An aromatic side chain, a phenylalanine on one of the target's helices, marked the centre of the site. The target was a nonstructural protein from Microviridae sp., possibly a single domain of it, and the starting design was a 71-residue minibinder. The structures and binding effects described here were estimated by computation, and none was measured.

Target sequence: MTTRLVLCLYDKKAESYHDPFCVPALGVAFRNLADEVNRRGDGNVLFSHAGDFDLVQLGTFDPESGYLEADQPRIICSLGDLRVRDDPLPASVVSSESGKG

Starting binder sequence: SEEEEEKELAEIKAGIAKAKFLIQEAKENGLKKKVREFKKKLNKAIKEAKGSLEEGRRMLDKLLEAIDAAQ

Structure prediction before any mutation:
């Protein structure tokens, strides 16, 4: 069984869906997005604005047959739920704790 | 060590979000009794993670395995 999940990000501020992408399993998406939303970097909107984005499932894709089955969009989680810190300040600026809890 | 702690927290948060979604799917599939057990175990894992990230992660991983096996 090689069916892929077809996922995308929904930008709640822009009110638009990003281009969809496929993953072989939901856990892959959670791992990759958790890494991205917690990776510091200028221009990384998922780090700076994780709460603006929802992870959404759009359907499935079977790479053996080429069939794409579209479903109604279903919210999986907010990317804000994957963020470790609420404040994007560098750790060196914060006294002895890694975050504002 | 600080970077390691942040990565562990990120993995725990991702696991919690995944568990919440999978439990909701189990509820929609009619697994009412299992859903009750899963929610209790999720709450325990979250509570344990506040005291010990390693133990909370272990409990969460075990929960995710149980959810997968039930579906």
């Amino acid at each position: 069984m090689t069916t892929r999940l077809v996922l995308c990000l929904y930008d709640k501020k822009a009110e638009s869906y990003h281009d969809p992408f496929c993953v072989p399993a939901l856990g892959v998406a959670f791992r990759n997005l958790a890494d991205e939303v917690n990776r510091r970097g200028d221009g990384n909107v998922l780090f700076s604005h994780a709460g603006d984005f929802d992870l959404v499932q759009l359907g499935t894709f079977d790479p053996e047959s080429g069939y794409l089955e579209a479903d109604q969009p279903r919210i999986i989680c907010s990317l804000g739920d994957l963020r470790v810190r609420d404040d994007p300040l560098p750790a060196s600026v914060v006294s002895s704790e890694s975050g504002k809890g | 060590s600080e970077e390691e702690e942040e990565k562990e927290l990120a993995e725990i948060k991702a696991g919690i979000a995944k568990a919440k979604f999978l439990i909701q799917e189990a509820k929609e599939n009619g697994l009412k009794k299992k859903v009750r057990e899963f929610k209790k175990k999720l709450n325990k894992a979250i509570k344990e993670a506040k005291g010990s990230l390693e133990e909370g992660r272990r409990m969460l991983d075990k929960l995710l395995e149980a959810i997968d096996a039930a579906q």

In the starting model, the binder's first helix lay across the site. Its Ala17 and Lys18 rested against that phenylalanine, target Phe30, and its Phe21 met target Leu26, Arg74 and Ile76. Binder Leu9 and Lys13 lay against a target loop at Val84. Salt bridges joined binder Lys7 to target Asp35 and binder Glu28 to target Arg74. Each mutant was made from the best design so far, the baseline, and compared with it. All changes were in the binder.

A14Y was predicted to weaken binding greatly. Binder Ala14 had only grazed target Phe30, Ala34 and Leu82, and with tyrosine in its place no reliable complex was obtained. The light contacts of the alanine probably did not mean that there was room for a phenol ring between the helix and the target. The starting design remained the baseline.

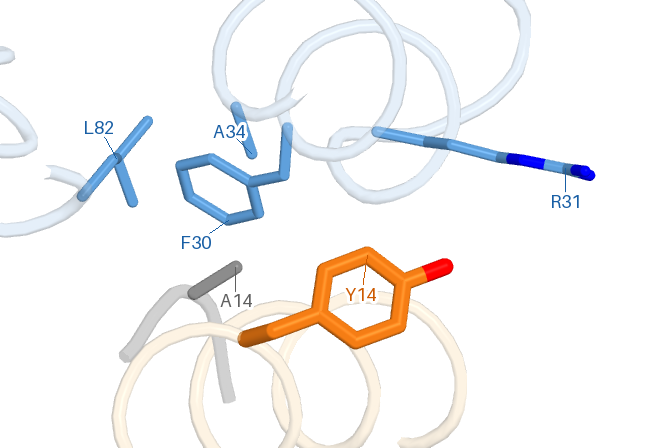
A14Y is shown with target Phe30, Arg31, Ala34 and Leu82, with the old side chain in gray, the new one in orange and target residues in blue. Throughout, dashed lines are the polar contacts of just the one model drawn; only those that persist from model to model count as bonds in the text.

For A10H with F21M, predicted binding was sharply reduced. Binder Ala10 had sat at the edge of target Ala34, Asn38 and Val84, while Phe21 had lain against target Leu26, Arg74 and Ile76. The mutant could not be placed with confidence. Flexible methionine may have been a poor substitute for the flat ring, or histidine may have fitted badly at position 10, but the two effects could not be separated.

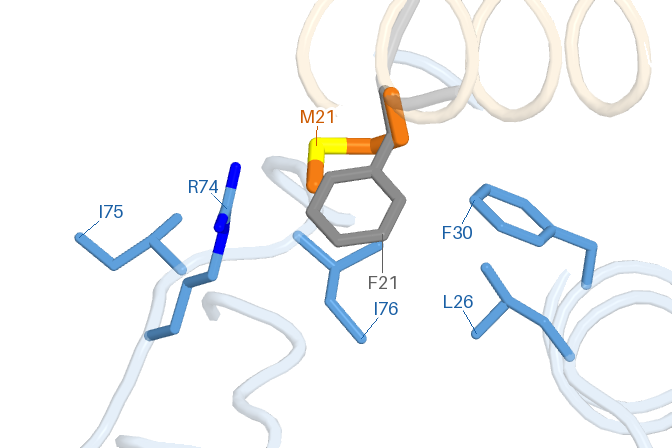
F21M is overlaid on the earlier design's pose, near target Leu26, Phe30, Arg74, Ile75 and Ile76.

E6H was predicted to strengthen binding. Binder Glu6 had made only glancing contact with target Val84 and Arg85, whereas histidine settled against target Asn38 and Val84. A largely neutral ring with polar nitrogens plausibly suited this mix of amide and hydrocarbon better than a carboxylate did. The gain came even though binder Lys13 lost its hydrogen bond to the backbone of target Arg83. This mutant became the baseline, and His6 was carried forward.

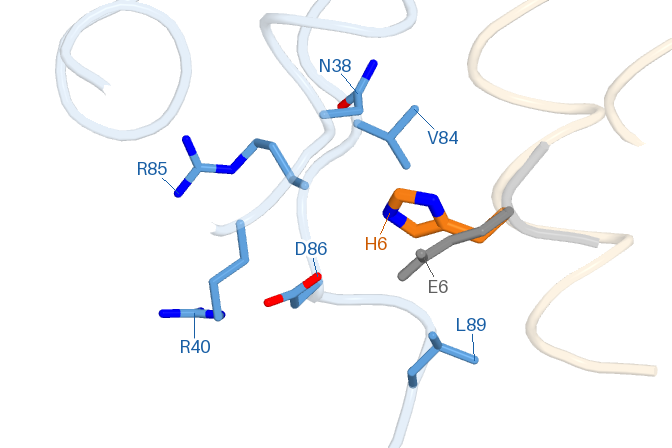
E6H is shown among target Asn38, Arg40, Val84, Arg85, Asp86 and Leu89.

With K13F, predicted binding fell steeply. In the baseline, binder Lys13 ran along target Leu82, Arg83 and Val84, and the phenylalanine mutant had no dependable binding mode. Lysine can lay its methylene groups against a loop while keeping its charged tip in water. A rigid, wider ring may have been unable to follow the same path.

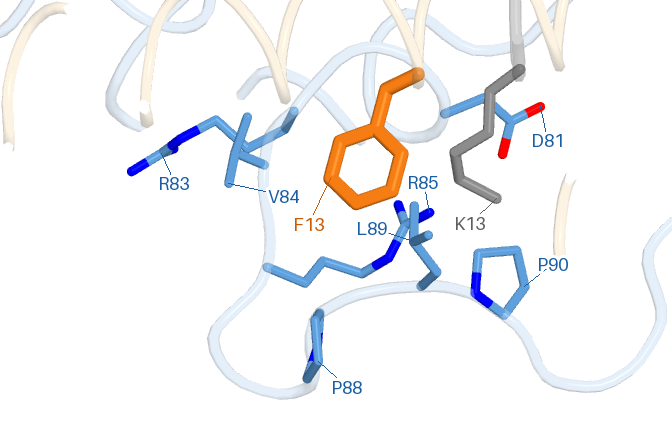
K13F is shown with target Asp81, Arg83, Val84, Arg85, Pro88, Leu89 and Pro90.

The pair A10R and L22I was predicted to weaken binding considerably. Unlike the lightly touching alanine, binder Arg10 formed a salt bridge with target Asp35 and leaned on Asn38. Binder Ile22 lost the faint contact that leucine had made with target Leu26. Elsewhere, binder Ala14 closed on target Phe30 and binder Asn43 reached target Val93, while binder Lys18 left target Gly27. These contacts did not account for so large a loss, and a new salt bridge was evidently no guarantee of a better design.

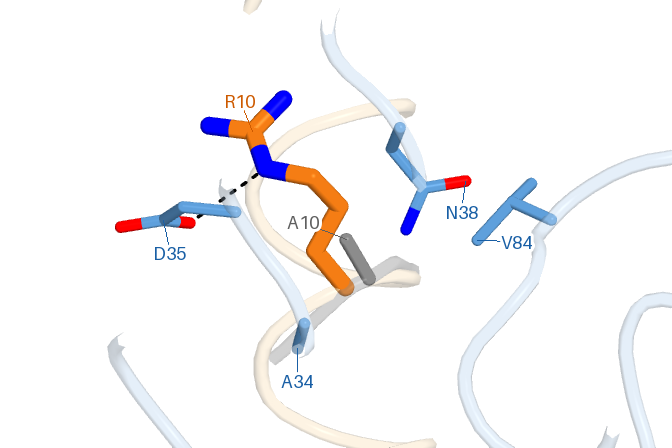
A10R is shown in the new pose with the old binder overlaid, beside target Ala34, Asp35, Asn38 and Val84.

Predicted binding was reduced by E25Q with E28L. Binder Gln25 brushed target Arg74 just as the glutamate had, but Leu28 made no consistent contact, and the salt bridge from Glu28 to Arg74 was gone. Removing both negative charges next to a target arginine was the likely cost, although neither change was tested alone. The baseline kept both glutamates.

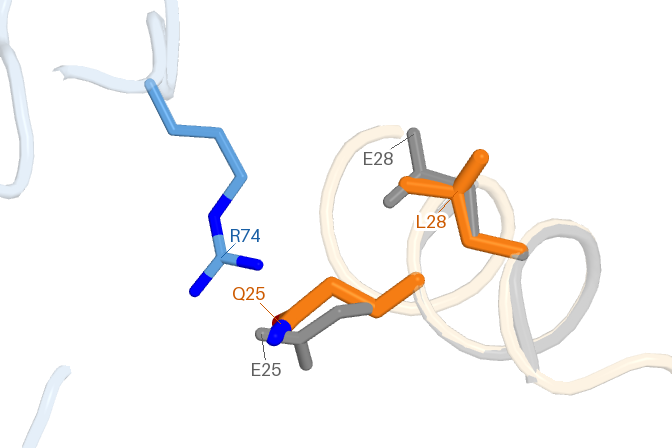
E25Q and E28L are shown in the new pose with the old binder overlaid, next to target Arg74.

L22I alone was predicted to weaken binding greatly. The slight contact of binder Leu22 with target Leu26 again disappeared, and binder Lys27 and Lys39 gained salt bridges to Glu97 in the target's tail. The contacts offered little explanation. Isoleucine branches closer to the backbone and favors helices less than leucine, so it may have disturbed the binder's own packing. Because this change was sufficient for a large loss, the earlier result with A10R could not be blamed on the arginine.

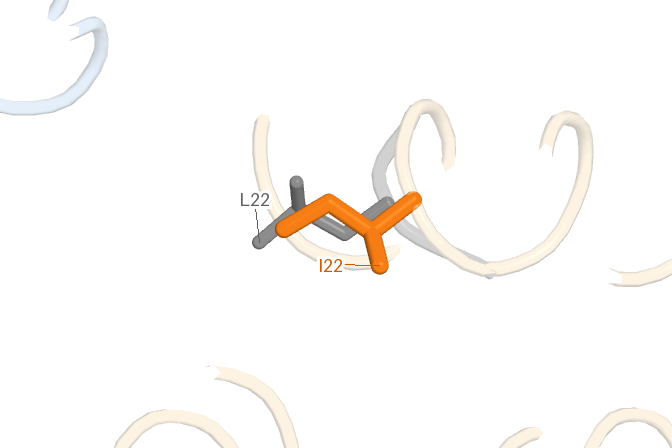
L22I is shown in the new pose with the old binder overlaid, with no target residue close enough to be drawn.

A17H combined with F21L left predicted binding far below the baseline. Binder Ala17 had pressed directly on target Phe30, and Phe21 had covered the neighbouring patch of target Leu26, Arg74 and Ile76. No trustworthy pose emerged for the mutant. Histidine may have crowded Phe30, leucine may have covered the patch less well, or both may have contributed.

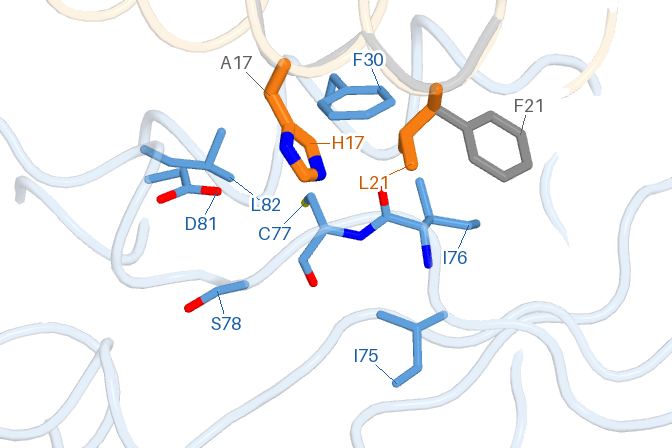
F21L and A17H are overlaid on the earlier design's pose, with target Phe30, Ile75, Ile76, Cys77, Ser78, Asp81 and Leu82.

A10D with K18Q was predicted to weaken binding substantially. Where alanine had hardly touched, binder Asp10 lay against target Asn38 and hydrogen-bonded to it, but also brought a negative charge close to target Asp35. Binder Gln18 kept the lysine's contact with target Phe30 and lost the one with Gly27. Binder Ala14 gained contact with target Phe30 and binder Glu25 paired with target Arg74, while binder His6 came away from target Val84. Charge repulsion and thinner packing were both plausible causes.

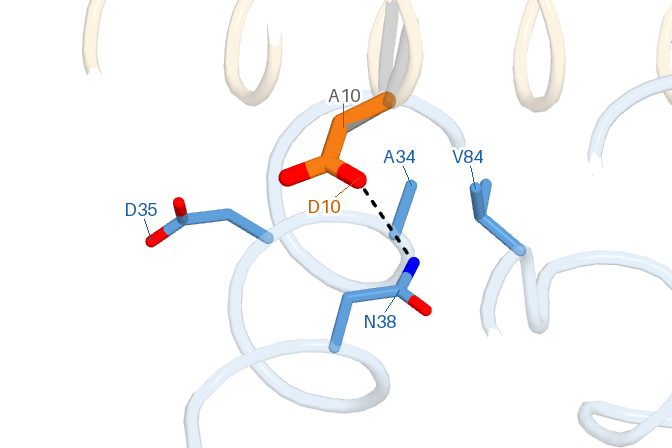
A10D is shown in the new pose with the old binder overlaid, beside target Ala34, Asp35, Asn38 and Val84.

K18R brought a large reduction in predicted binding. Binder Lys18 had lain over target Gly27 and Phe30, and the arginine mutant gave no credible complex even though the charge was conserved. The broad, strongly hydrated guanidinium group may have suited this nonpolar surface poorly, but without a pose the cause remained uncertain.

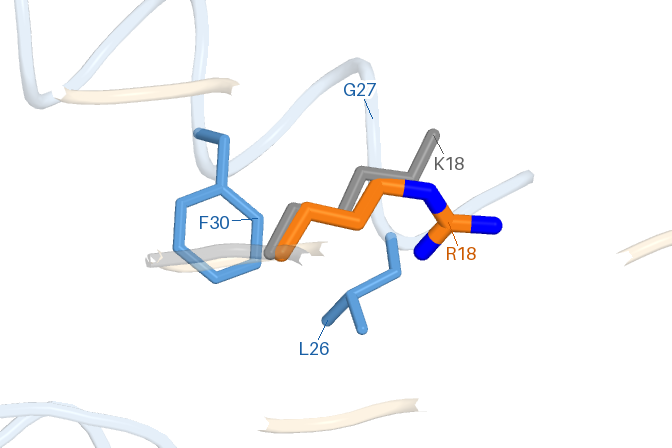
K18R is overlaid on the earlier design's pose, near target Leu26, Gly27 and Phe30.

When H6G was paired with K18A, predicted binding was greatly reduced. Binder Gly6 barely reached target Val84, where histidine had engaged both Val84 and Asn38. Binder Ala18 still touched target Phe30 but no longer reached Gly27. Both changes removed packing surface, and glycine also tends to destabilize helices, so either could have contributed.

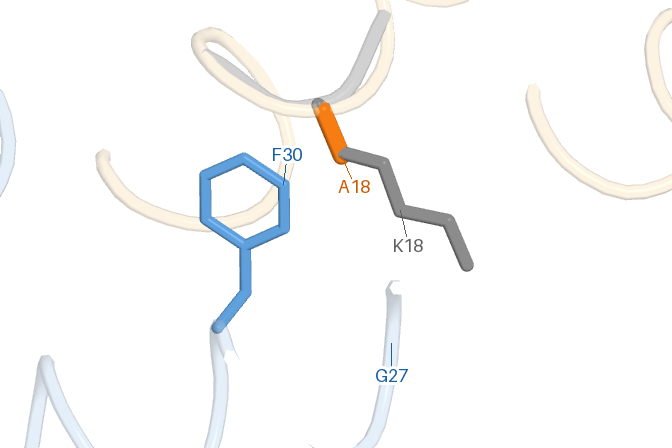
K18A is shown with target Gly27 and Phe30.

E2R with A17M was predicted to weaken binding severely. Binder Glu2 had made no lasting contact with the target, whereas Ala17 had sat against target Phe30, and the mutant could not be docked convincingly. Crowding by methionine seemed the likelier cause, in keeping with the mutant that carried histidine at position 17. An effect of Arg2 could not be excluded.

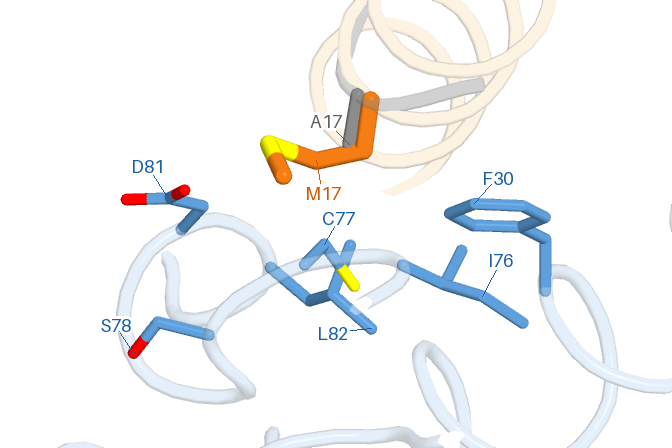
A17M is overlaid on the earlier design's pose, with target Phe30, Ile76, Cys77, Ser78, Asp81 and Leu82.

Predicted binding dropped sharply with E25R and E28M. Binder Glu25 had been just within reach of target Arg74, Glu28 had formed a salt bridge with it, and no well-defined complex was found once they were replaced. This pair removed the same acids as E25Q with E28L and also put a positive charge near the arginine. Added repulsion would explain why the loss was larger this time.

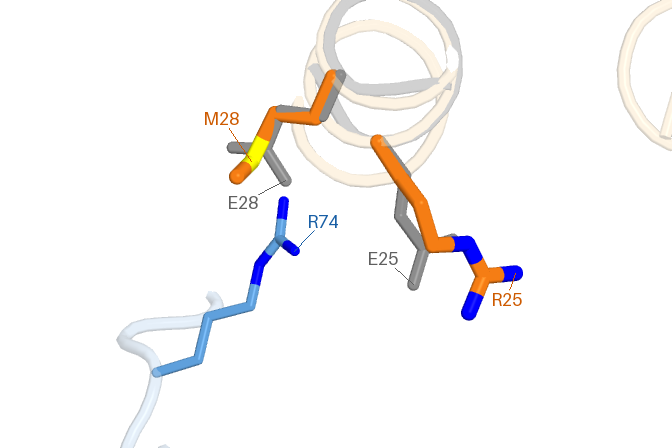
E25R and E28M are overlaid on the earlier design's pose, next to target Arg74.

L9W together with F21W was predicted to weaken binding by a wide margin. Binder Leu9 had rested on target Val84, and Phe21 on target Leu26, Arg74 and Ile76. The double tryptophan mutant had no reliable pose. Both positions stayed hydrophobic, which suggested that an indole was too large or wrongly shaped for at least one of them.

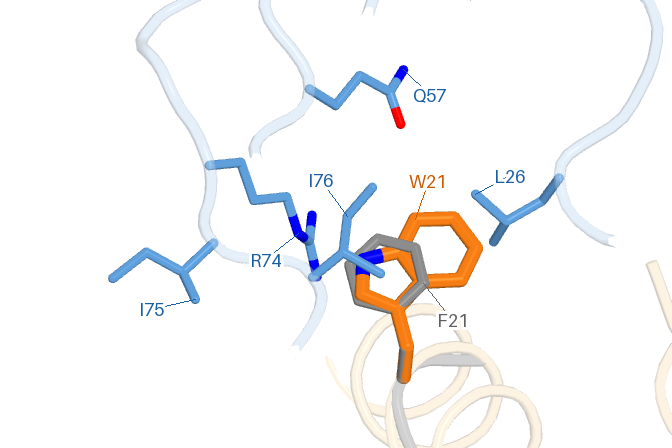
F21W is overlaid on the earlier design's pose, with target Leu26, Gln57, Arg74, Ile75 and Ile76.

Under K13P, predicted binding was much reduced. Binder Lys13 had lined target Leu82, Arg83 and Val84, and the proline mutant could not be positioned with confidence. Proline lacks both the reach of lysine and the backbone amide hydrogen needed in mid-helix. It probably distorted the main binding helix as well as giving up the loop contacts.

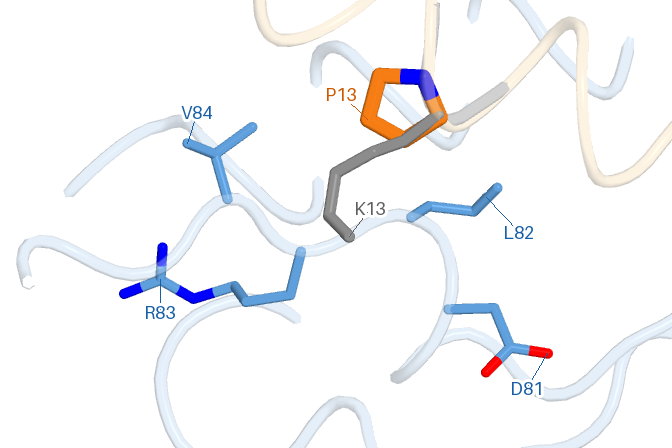
K13P is overlaid on the earlier design's pose, near target Asp81, Leu82, Arg83 and Val84.

A10V with K18F was predicted to strengthen binding. Binder Val10 fitted against target Ala34 and Asn38, which alanine had only skimmed. Binder Phe18 kept the lysine's contacts with target Gly27 and Phe30 and extended them to Leu26. Binder Glu25 gained a salt bridge to target Arg74, while binder His6 lost contact with target Asn38. Valine plausibly filled a small gap without placing a charge beside target Asp35, and a nonpolar ring could lie over the glycine between two hydrophobic side chains. Neither change was isolated, so the credit belonged to the pair, and both were kept.

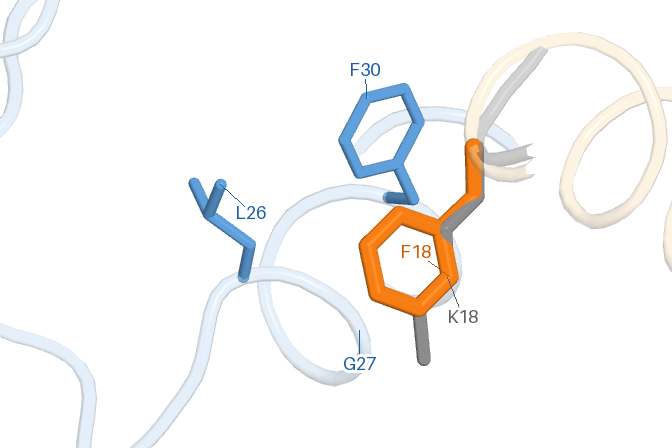
K18F is shown in the new pose with the old binder overlaid, against target Leu26, Gly27 and Phe30.

This mutant, carrying E6H, A10V and K18F, was the best design overall. Its predicted binding was greatly improved over the start, and its interface was modelled with confidence.

Final binder sequence: SEEEEHKELVEIKAGIAFAKFLIQEAKENGLKKKVREFKKKLNKAIKEAKGSLEEGRRMLDKLLEAIDAAQ

In this model the target's tail also lay against the binder. Binder Leu9 and Lys13 met target Pro88, and binder Lys20 met target Val93. On the second helix, binder Lys39, Leu42, Ile46 and Lys50 together contacted target Leu89, Pro90, Val93 and Val94, and binder Asn43 hydrogen-bonded to target Ser92 and the adjoining backbone. No mutant probed the second helix directly.

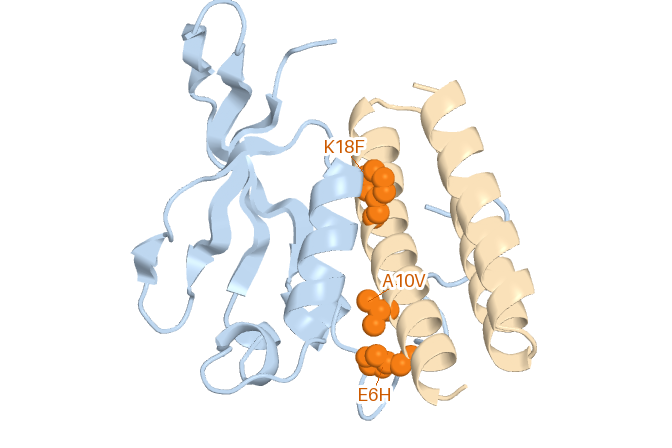
The whole final complex is shown with the target in pale blue, the binder in pale orange and the side chains that differ from the start as orange spheres.

Overall, the predictions favored a binder helix with small residues, Ala14 and Ala17, against target Phe30, and with phenylalanines at positions 18 and 21 covering the surface from target Leu26 and Gly27 to Ile76. Toward target Ala34, Asn38 and the Val84 loop, they favored histidine at binder position 6, leucine at 9, a compact nonpolar valine at 10 and a long, flexible lysine at 13. Acidic side chains at 25 and 28 suited target Arg74, and leucine was preferred at 22 despite its marginal contact. The single changes argued against an aromatic ring at 13 or 14, proline at 13, arginine at 18 and isoleucine at 22. The paired changes argued, less firmly, against enlarging position 17, replacing Phe21, stripping the side chains at 6 and 18, and placing like charges beside target Asp35 or Arg74.